# Mutating an antibody against a CARDB domain-containing protein

The surface this antibody covers is rich in threonine, serine and alanine, with a few aromatic residues and an arginine alongside. It spans several strands and two loops of a CARDB domain-containing protein from Pseudomonadota. All structures and binding effects described here were computed, not measured.

Target sequence: MASGTLGQADLAATTNTAVYTVPAGKVASFNVNVLNRTTSNVTVRMAISATSSPTNSEFLEYEATVPANGVMERTGLVASAGKNLVIYASSTGVSVNVFGFEE

Starting antibody Fv: VH: EVQLQQFGAELVKPGASVKISCKASGYDFTHYFMDWVKQSHGKSLEWIGDIITNSGFAVYNQKFKGKATLTVDKSSSTAYMELRSLTSEDTAIYYCARPINLGLDHWGQGTSVTVSS VL: DIVMTQSPSSLSVSAGEKVTMSCKSSQSLLYDFGNENALAWYQQKPGQPPKLLISGASTRASGVPDRFTGSGSGTDFTLTISSVQAEDLAVYYCQNFFGEQMTFGAGTKLELK

A model of the two together, with the target as the first chain:
Amino acid sequence: MASGTLGQADLAATTNTAVYTVPAGKVASFNVNVLNRTTSNVTVRMAISATSSPTNSEFLEYEATVPANGVMERTGLVASAGKNLVIYASSTGVSVNVFGFEE
Amino acid sequence: EVQLQQFGAELVKPGASVKISCKASGYDFTHYFMDWVKQSHGKSLEWIGDIITNSGFAVYNQKFKGKATLTVDKSSSTAYMELRSLTSEDTAIYYCARPINLGLDHWGQGTSVTVSS
Amino acid sequence: DIVMTQSPSSLSVSAGEKVTMSCKSSQSLLYDFGNENALAWYQQKPGQPPKLLISGASTRASGVPDRFTGSGSGTDFTLTISSVQAEDLAVYYCQNFFGEQMTFGAGTKLELK
Repeated sequence: MASGTLGQADLAATTNTAVYTVPAGKVASFNVNVLNRTTSNVTVRMAISATSSPTNSEFLEYEATVPANGVMERTGLVASAGKNLVIYASSTGVSVNVFGFEE
Repeated sequence: EVQLQQFGAELVKPGASVKISCKASGYDFTHYFMDWVKQSHGKSLEWIGDIITNSGFAVYNQKFKGKATLTVDKSSSTAYMELRSLTSEDTAIYYCARPINLGLDHWGQGTSVTVSS
Repeated sequence: DIVMTQSPSSLSVSAGEKVTMSCKSSQSLLYDFGNENALAWYQQKPGQPPKLLISGASTRASGVPDRFTGSGSGTDFTLTISSVQAEDLAVYYCQNFFGEQMTFGAGTKLELK
């Protein structure tokens, strides 16, 4: 049973990244912290999805603005095996940290 | 330079299995999914599935469940696809491809699998 | 499954002519919150793997010439080549990039007279 840091990424620009995958046979309870390390606003998309191209119902955030040097946090997320935290940023310079536990 | 390297051709007998590889270079392998696509007779394209290169978790087109198994080796930046219980319908070219937002932006050269009786 | 229908199956044109080709999906590919459609266009030259031309129905991939334009929304999409060149001889495929079941059209073959 893992707990603590479940995933971390320094995002590439304009592509979907699976920052965390819930392992087979597990359910994960987690929080996501997104930090814009740049001096410009960035936009972020966040989804819980099984694929590289989330469907409309899978998005938690779509083109949400993270202000310069700002942060966005989503808490209390729960996902089952085979689901991924899929994140997109409009530019580089965005850090994503996922923390919680798996059972 | 982003490259997805696939090798050559496989000639296999009906009922056998084959495992084909796709070696990625020029980018961070774990930042992208890897997709697999079948092309029969140089015509139709069929999505087989994709795999999360960081975790090894794969999702399959329903048509290919039980036929294809996707795996990765992160240490070598290599994705694999195993096809089992081969029949003549499995004769095709098989591509690996890297997805970006709403498209597959780089493709391997393909591996030709020929299933002969 | 989402069915992708391309028309025509083939085109024969002279260099310098404008061509359009159609891709229709059996259900909408439009994301609710944006002008983004989960559709890609690919070019496949003889003996080569497919090459991404257009992502998101209208965004040209890196290195793709301006003569290639993707348009349309929802269920009806068009690829336009404003002035066909000899190197454009290929089969062109559309693909839905929507959800867990991605599908391709059967392709439009472009031939030069």

Antibody residues carry H: for the heavy chain or L: for the light chain, and target residues have no prefix. Numbering is sequential along each chain.

In the starting model, the heavy chain covered T15, T17, A18 and T21, while the light chain reached R45, N56, F59 and Y62. The two met over the loop from A50 to T55. Each variant was built on the current lead, initially the starting antibody.

## L:Y31T

L:Y31T, in CDR-L1, seemed highly unfavorable to predicted binding. The tyrosine had hydrogen-bonded to the backbone of P54 and rested against T55 and F59. With threonine, the complex could not be modeled reliably. Threonine keeps a hydroxyl but probably lacks the reach and flat surface to do both jobs.

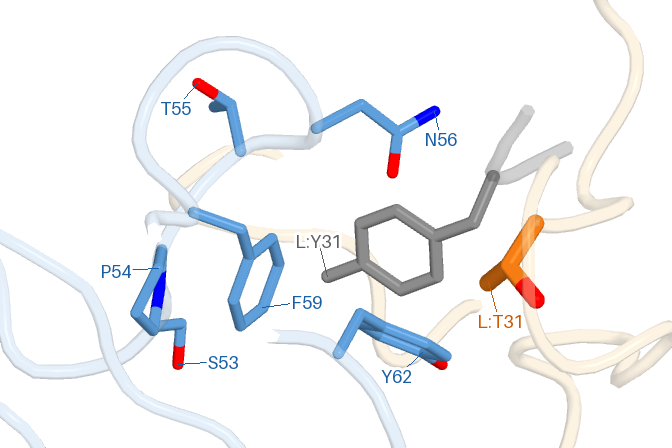
L:Y31T near target P54, T55 and F59, with the old side chain gray, the new one orange and target residues blue. The close-ups each come from a single predicted structure, whose polar contacts are dashed; a bond that most other predictions lack is treated as absent in the text.

## L:E100T

Relative to the current lead, L:E100T was predicted to bind about the same. Both side chains at this CDR-L3 position leaned on T51, suggesting that the contact did not need a negative charge. The glutamate stayed.

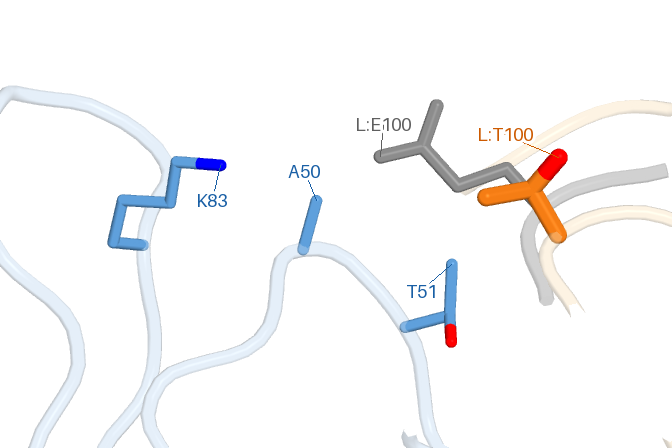
L:E100T with target A50, T51 and K83.

## H:I100F

When modeled, H:I100F appeared to impair binding. The CDR-H3 isoleucine had only grazed T15, and the phenylalanine variant gave no dependable binding geometry. The ring may have been too bulky, though there was no trustworthy structure to confirm that.

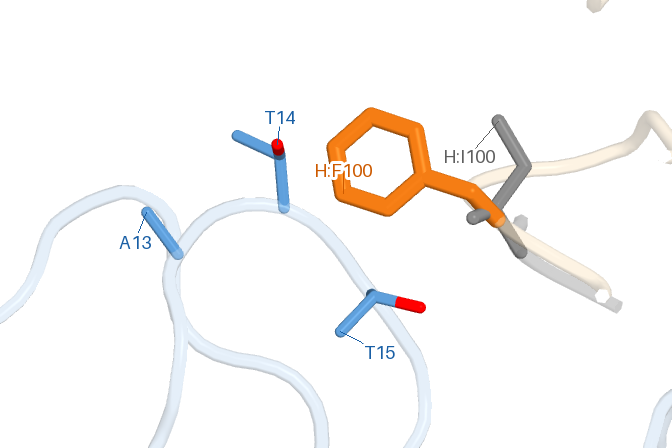
H:I100F beside target A13, T14 and T15.

## L:M102K

The antibody with L:M102K was expected to bind more tightly, and it became the current lead. Methionine in CDR-L3 had brushed S52 and S53, whereas lysine hydrogen-bonded to S52. Its amino group plausibly suited this hydroxyl-rich loop better than a thioether did. Nearby, L:F98 gained contact with N56, and L:F97 lost its backbone hydrogen bond to S53.

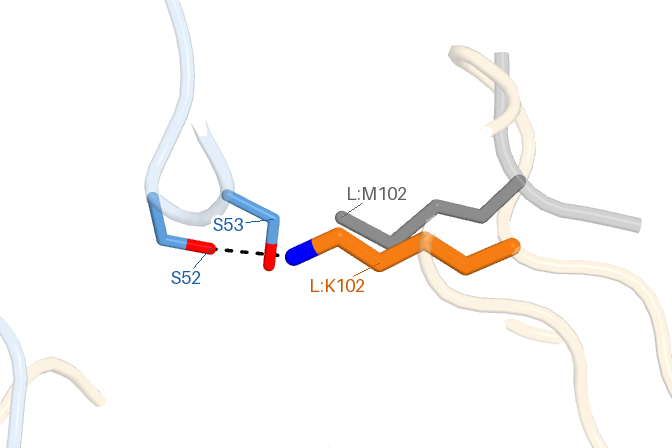
L:M102K with target S52 and S53.

## L:E36D

Against the current lead, L:E36D was a likely tie in predicted binding. Although shorter, aspartate kept this CDR-L1 position's salt bridge with R45 and hydrogen bond to Y62, so either acid seemed able to reach. L:F98 lost contact with N56, and the mutation was not kept.

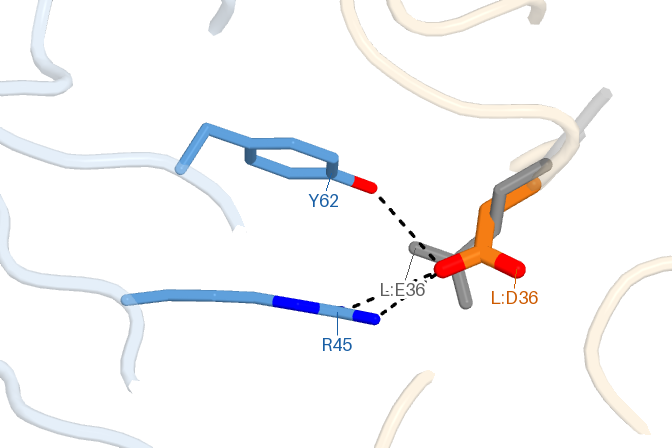
L:E36D with target R45 and Y62.

## L:K102L

L:K102L seemed unfavorable to binding in the model. Leucine cannot donate a side-chain hydrogen bond, so the link to S52 disappeared, leaving a faint contact with S53. New hydrogen bonds from H:N101 to R45 and from the L:F97 backbone to S53 evidently did not compensate. With both methionine and leucine trailing lysine, this position appeared to favor a polar tip.

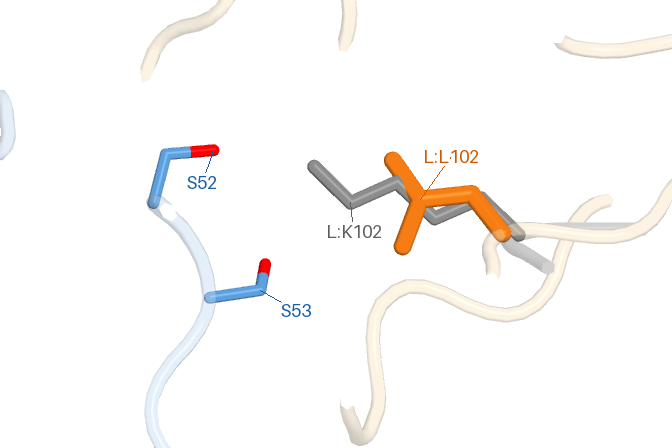
L:K102L with target S52 and S53.

## H:F57L

Compared with the current lead, H:F57L probably made little difference to predicted binding. Leucine covered T21 and G82 as the CDR-H2 phenylalanine had, suggesting that aromaticity was optional here. Elsewhere, L:F97 regained its bond to S53 and L:F98 came away from N56. Phenylalanine was retained.

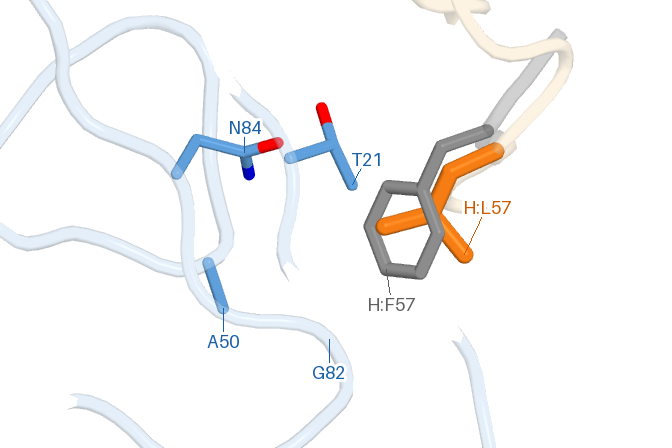
H:F57L among target T21, A50, G82 and N84.

## L:F33L

Modeling L:F33L left binding apparently unaffected. Leucine replaced the CDR-L1 ring against Y62, where a nonpolar side chain seemed sufficient. The H:S55 hydrogen bond to T21 and the L:F98 contact with N56 both dropped out at no evident net cost. The current lead stood.

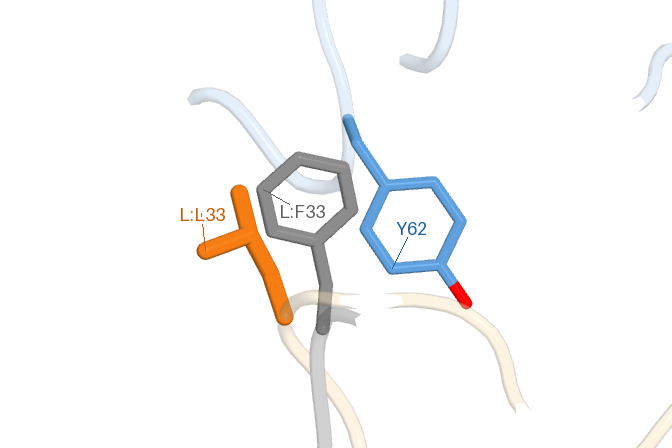
L:F33L beside target Y62.

## H:F57T

With H:F57T, the antibody was expected to bind less tightly than the current lead. Threonine still met T21 but no longer reached G82, although H:N101 gained a hydrogen bond to R45. Since leucine had been tolerated, the position probably needed enough hydrophobic bulk to span both T21 and G82.

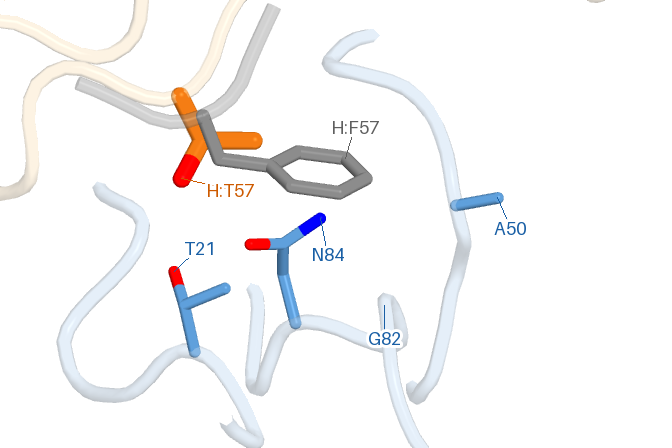
H:F57T among target T21, A50, G82 and N84.

## L:F98Y

L:F98Y was predicted to win on binding by a wide margin, and it took over as the current lead. The CDR-L3 phenylalanine had simply rested against N56. Tyrosine lay against both T55 and N56 and hydrogen-bonded to the backbone and side chain of N56, putting its added hydroxyl to use.

The neighboring backbone engaged as well, with L:F97 bonding to S53 and L:G99 to both T51 and the backbone of S53. The gain may therefore have reflected better seating of the whole loop.

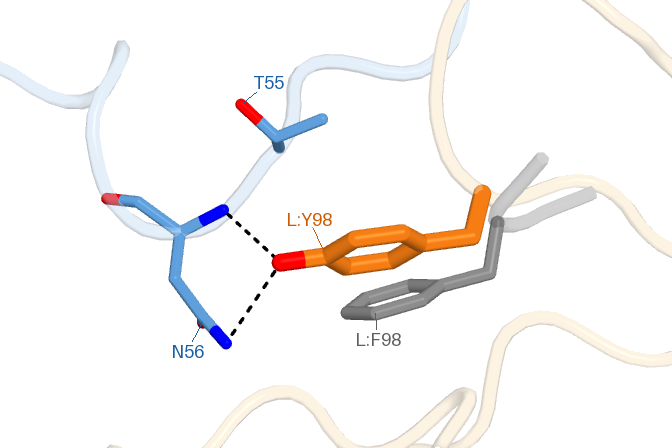
L:F98Y with target T55 and N56.

## H:L102Y

In the current lead, H:L102Y seemed very damaging to predicted binding. The CDR-H3 leucine had skimmed S53, and tyrosine made only glancing contact with R45 and Y62. Meanwhile, H:F33 lost contact with T51, and backbone hydrogen bonds from H:N101 to T14 and L:L30 to N56 disappeared. Losses on both chains suggested that the larger residue disturbed the overall fit.

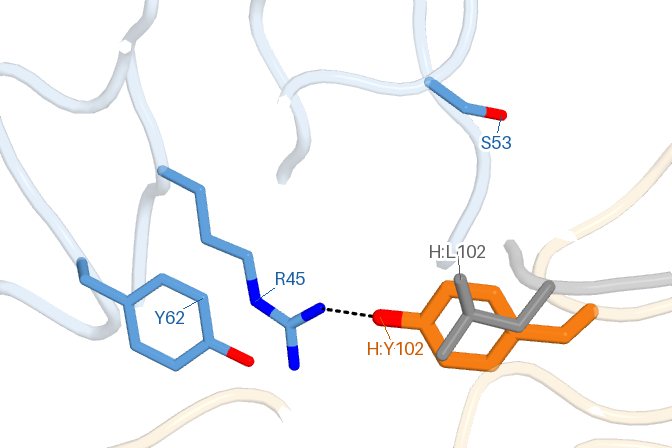
H:L102Y among target R45, S53 and Y62.

## L:G99L

Relative to the current lead, L:G99L was predicted to bind far worse. The CDR-L3 glycine had used its backbone to hydrogen-bond with T51 and S53, and with leucine no convincing arrangement of the complex emerged. So close an approach may have left no room for a side chain.

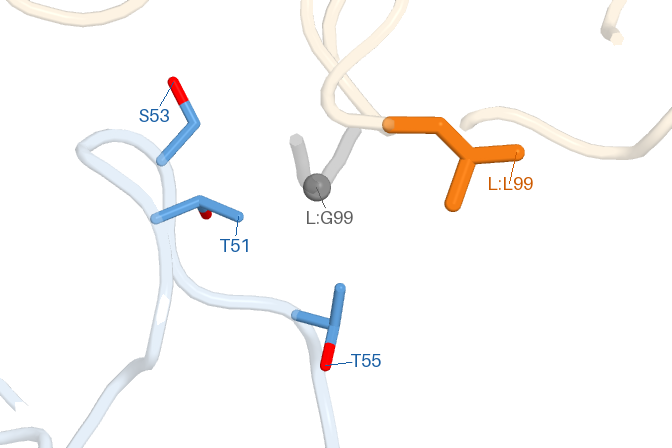
L:G99L near target T51, S53 and T55.

## H:I100V

H:I100V appeared to leave modeled binding unchanged and was not adopted. Isoleucine in the current lead lightly touched T14 and T15, while valine touched only T15, and H:P99 lost its backbone hydrogen bond to T15. Together with the phenylalanine result, this suggested a position that tolerates trimming better than added bulk.

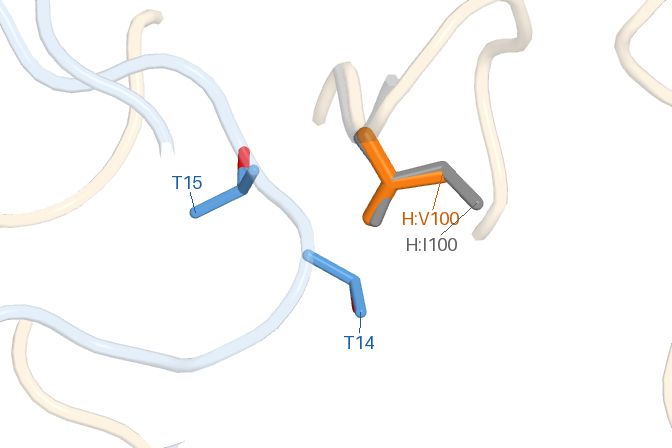
H:I100V beside target T14 and T15.

## L:G34D

The antibody carrying L:G34D was expected to bind more weakly than the current lead. The CDR-L1 glycine had hardly met Y62, whereas aspartate nestled against it, hydrogen-bonded to it and formed a salt bridge with R45.

However, H:Y32 lost contact with A12, L:Y31 with Y62, and H:P99 its bond to T15. Because L:E36 already paired with R45 and Y62, a second acid may have added too little to offset these losses.

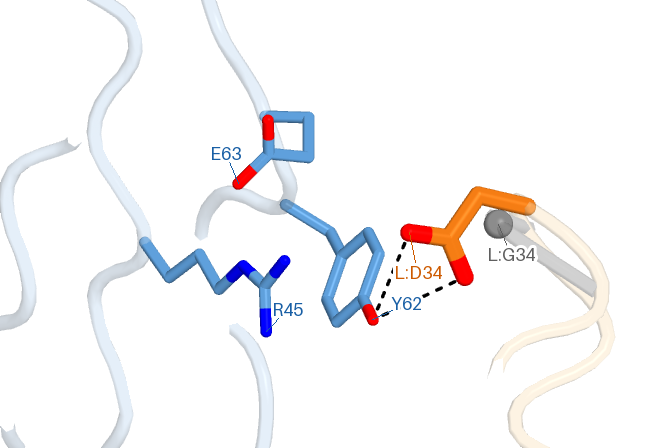
L:G34D with target R45, Y62 and E63.

## H:I52H

H:I52H likely lost heavily to the current lead on predicted binding. The CDR-H2 isoleucine had sat against A18 and N84. Histidine kept the A18 contact and hydrogen-bonded to its backbone and to T21, but gave up N84. H:H31 also lost its hold on D10, A12 and T17, so accommodating the polar ring may have displaced CDR-H1.

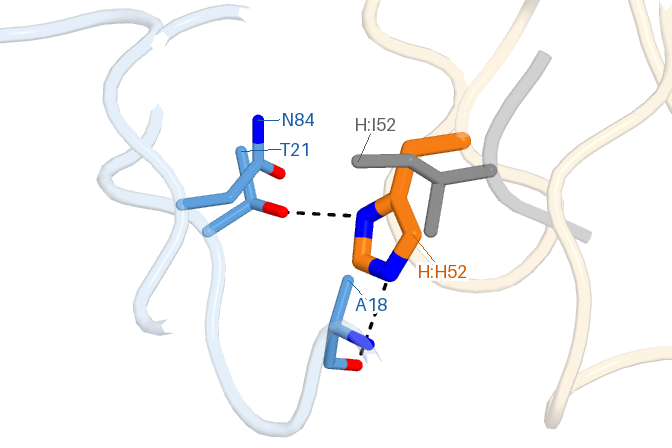
H:I52H among target A18, T21 and N84.

## L:G99S

L:G99S seemed strongly unfavorable to modeled binding. Serine lost glycine's backbone hydrogen bonds to T51 and S53 and only brushed S53 and T55. L:Y31 gained packing against P54, but bonds from L:K102 to T51, H:P99 to T15 and H:N101 to T14 all vanished. Since serine and leucine both fared poorly, the loop probably depended on glycine's small size or backbone flexibility.

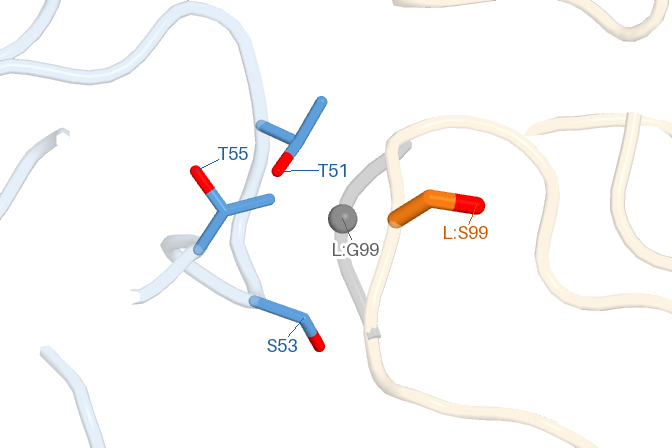
L:G99S near target T51, S53 and T55.

## H:H31N

Relative to the current lead, H:H31N was predicted to bind better, and it was kept. Like the CDR-H1 histidine, asparagine hydrogen-bonded to the backbone of D10, rested against A12 and bonded through its own backbone to T17. These unchanged contacts did not explain the gain.

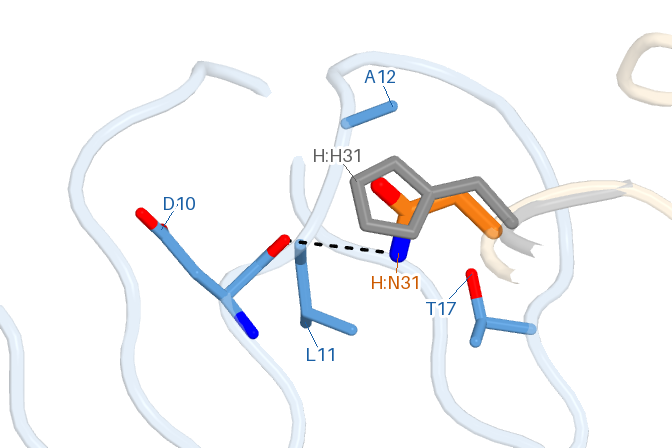
H:H31N with target D10, L11, A12 and T17.

## The final design

The best design combined L:M102K, L:F98Y and H:H31N. It was predicted to bind far better than the starting antibody, and its interface was modeled with confidence.

Final sequence: VH: EVQLQQFGAELVKPGASVKISCKASGYDFTNYFMDWVKQSHGKSLEWIGDIITNSGFAVYNQKFKGKATLTVDKSSSTAYMELRSLTSEDTAIYYCARPINLGLDHWGQGTSVTVSS VL: DIVMTQSPSSLSVSAGEKVTMSCKSSQSLLYDFGNENALAWYQQKPGQPPKLLISGASTRASGVPDRFTGSGSGTDFTLTISSVQAEDLAVYYCQNFYGEQKTFGAGTKLELK

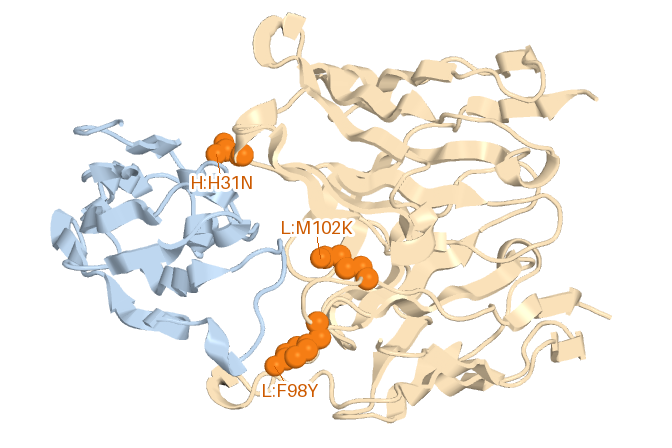
The final complex, with the target pale blue, the antibody pale orange and the side chains that differ from the start as orange spheres.

## What this target wants

The predictions favored a close, hydrogen-bonded fit along T51 to N56. That meant tyrosine at L:31 for P54, T55 and F59, tyrosine at L:98 for T55 and N56, glycine at L:99 for backbone bonds to T51 and S53, and lysine at L:102 for T51 and S52.

On the heavy chain, they favored asparagine at H:31 by D10, A12 and T17, isoleucine at H:52 against A18 and N84, and a sizable hydrophobic residue at H:57 across T21 and G82. There was latitude elsewhere, with either acid at L:36, phenylalanine or leucine at L:33, glutamate or threonine at L:100, and isoleucine or valine at H:100.

The models argued against threonine at L:31 or H:57, a side chain at L:99, a nonpolar residue at L:102, and aromatic bulk at H:100 or H:102. They also disfavored aspartate at L:34 and histidine at H:52, whose new polar bonds came with lost contacts elsewhere.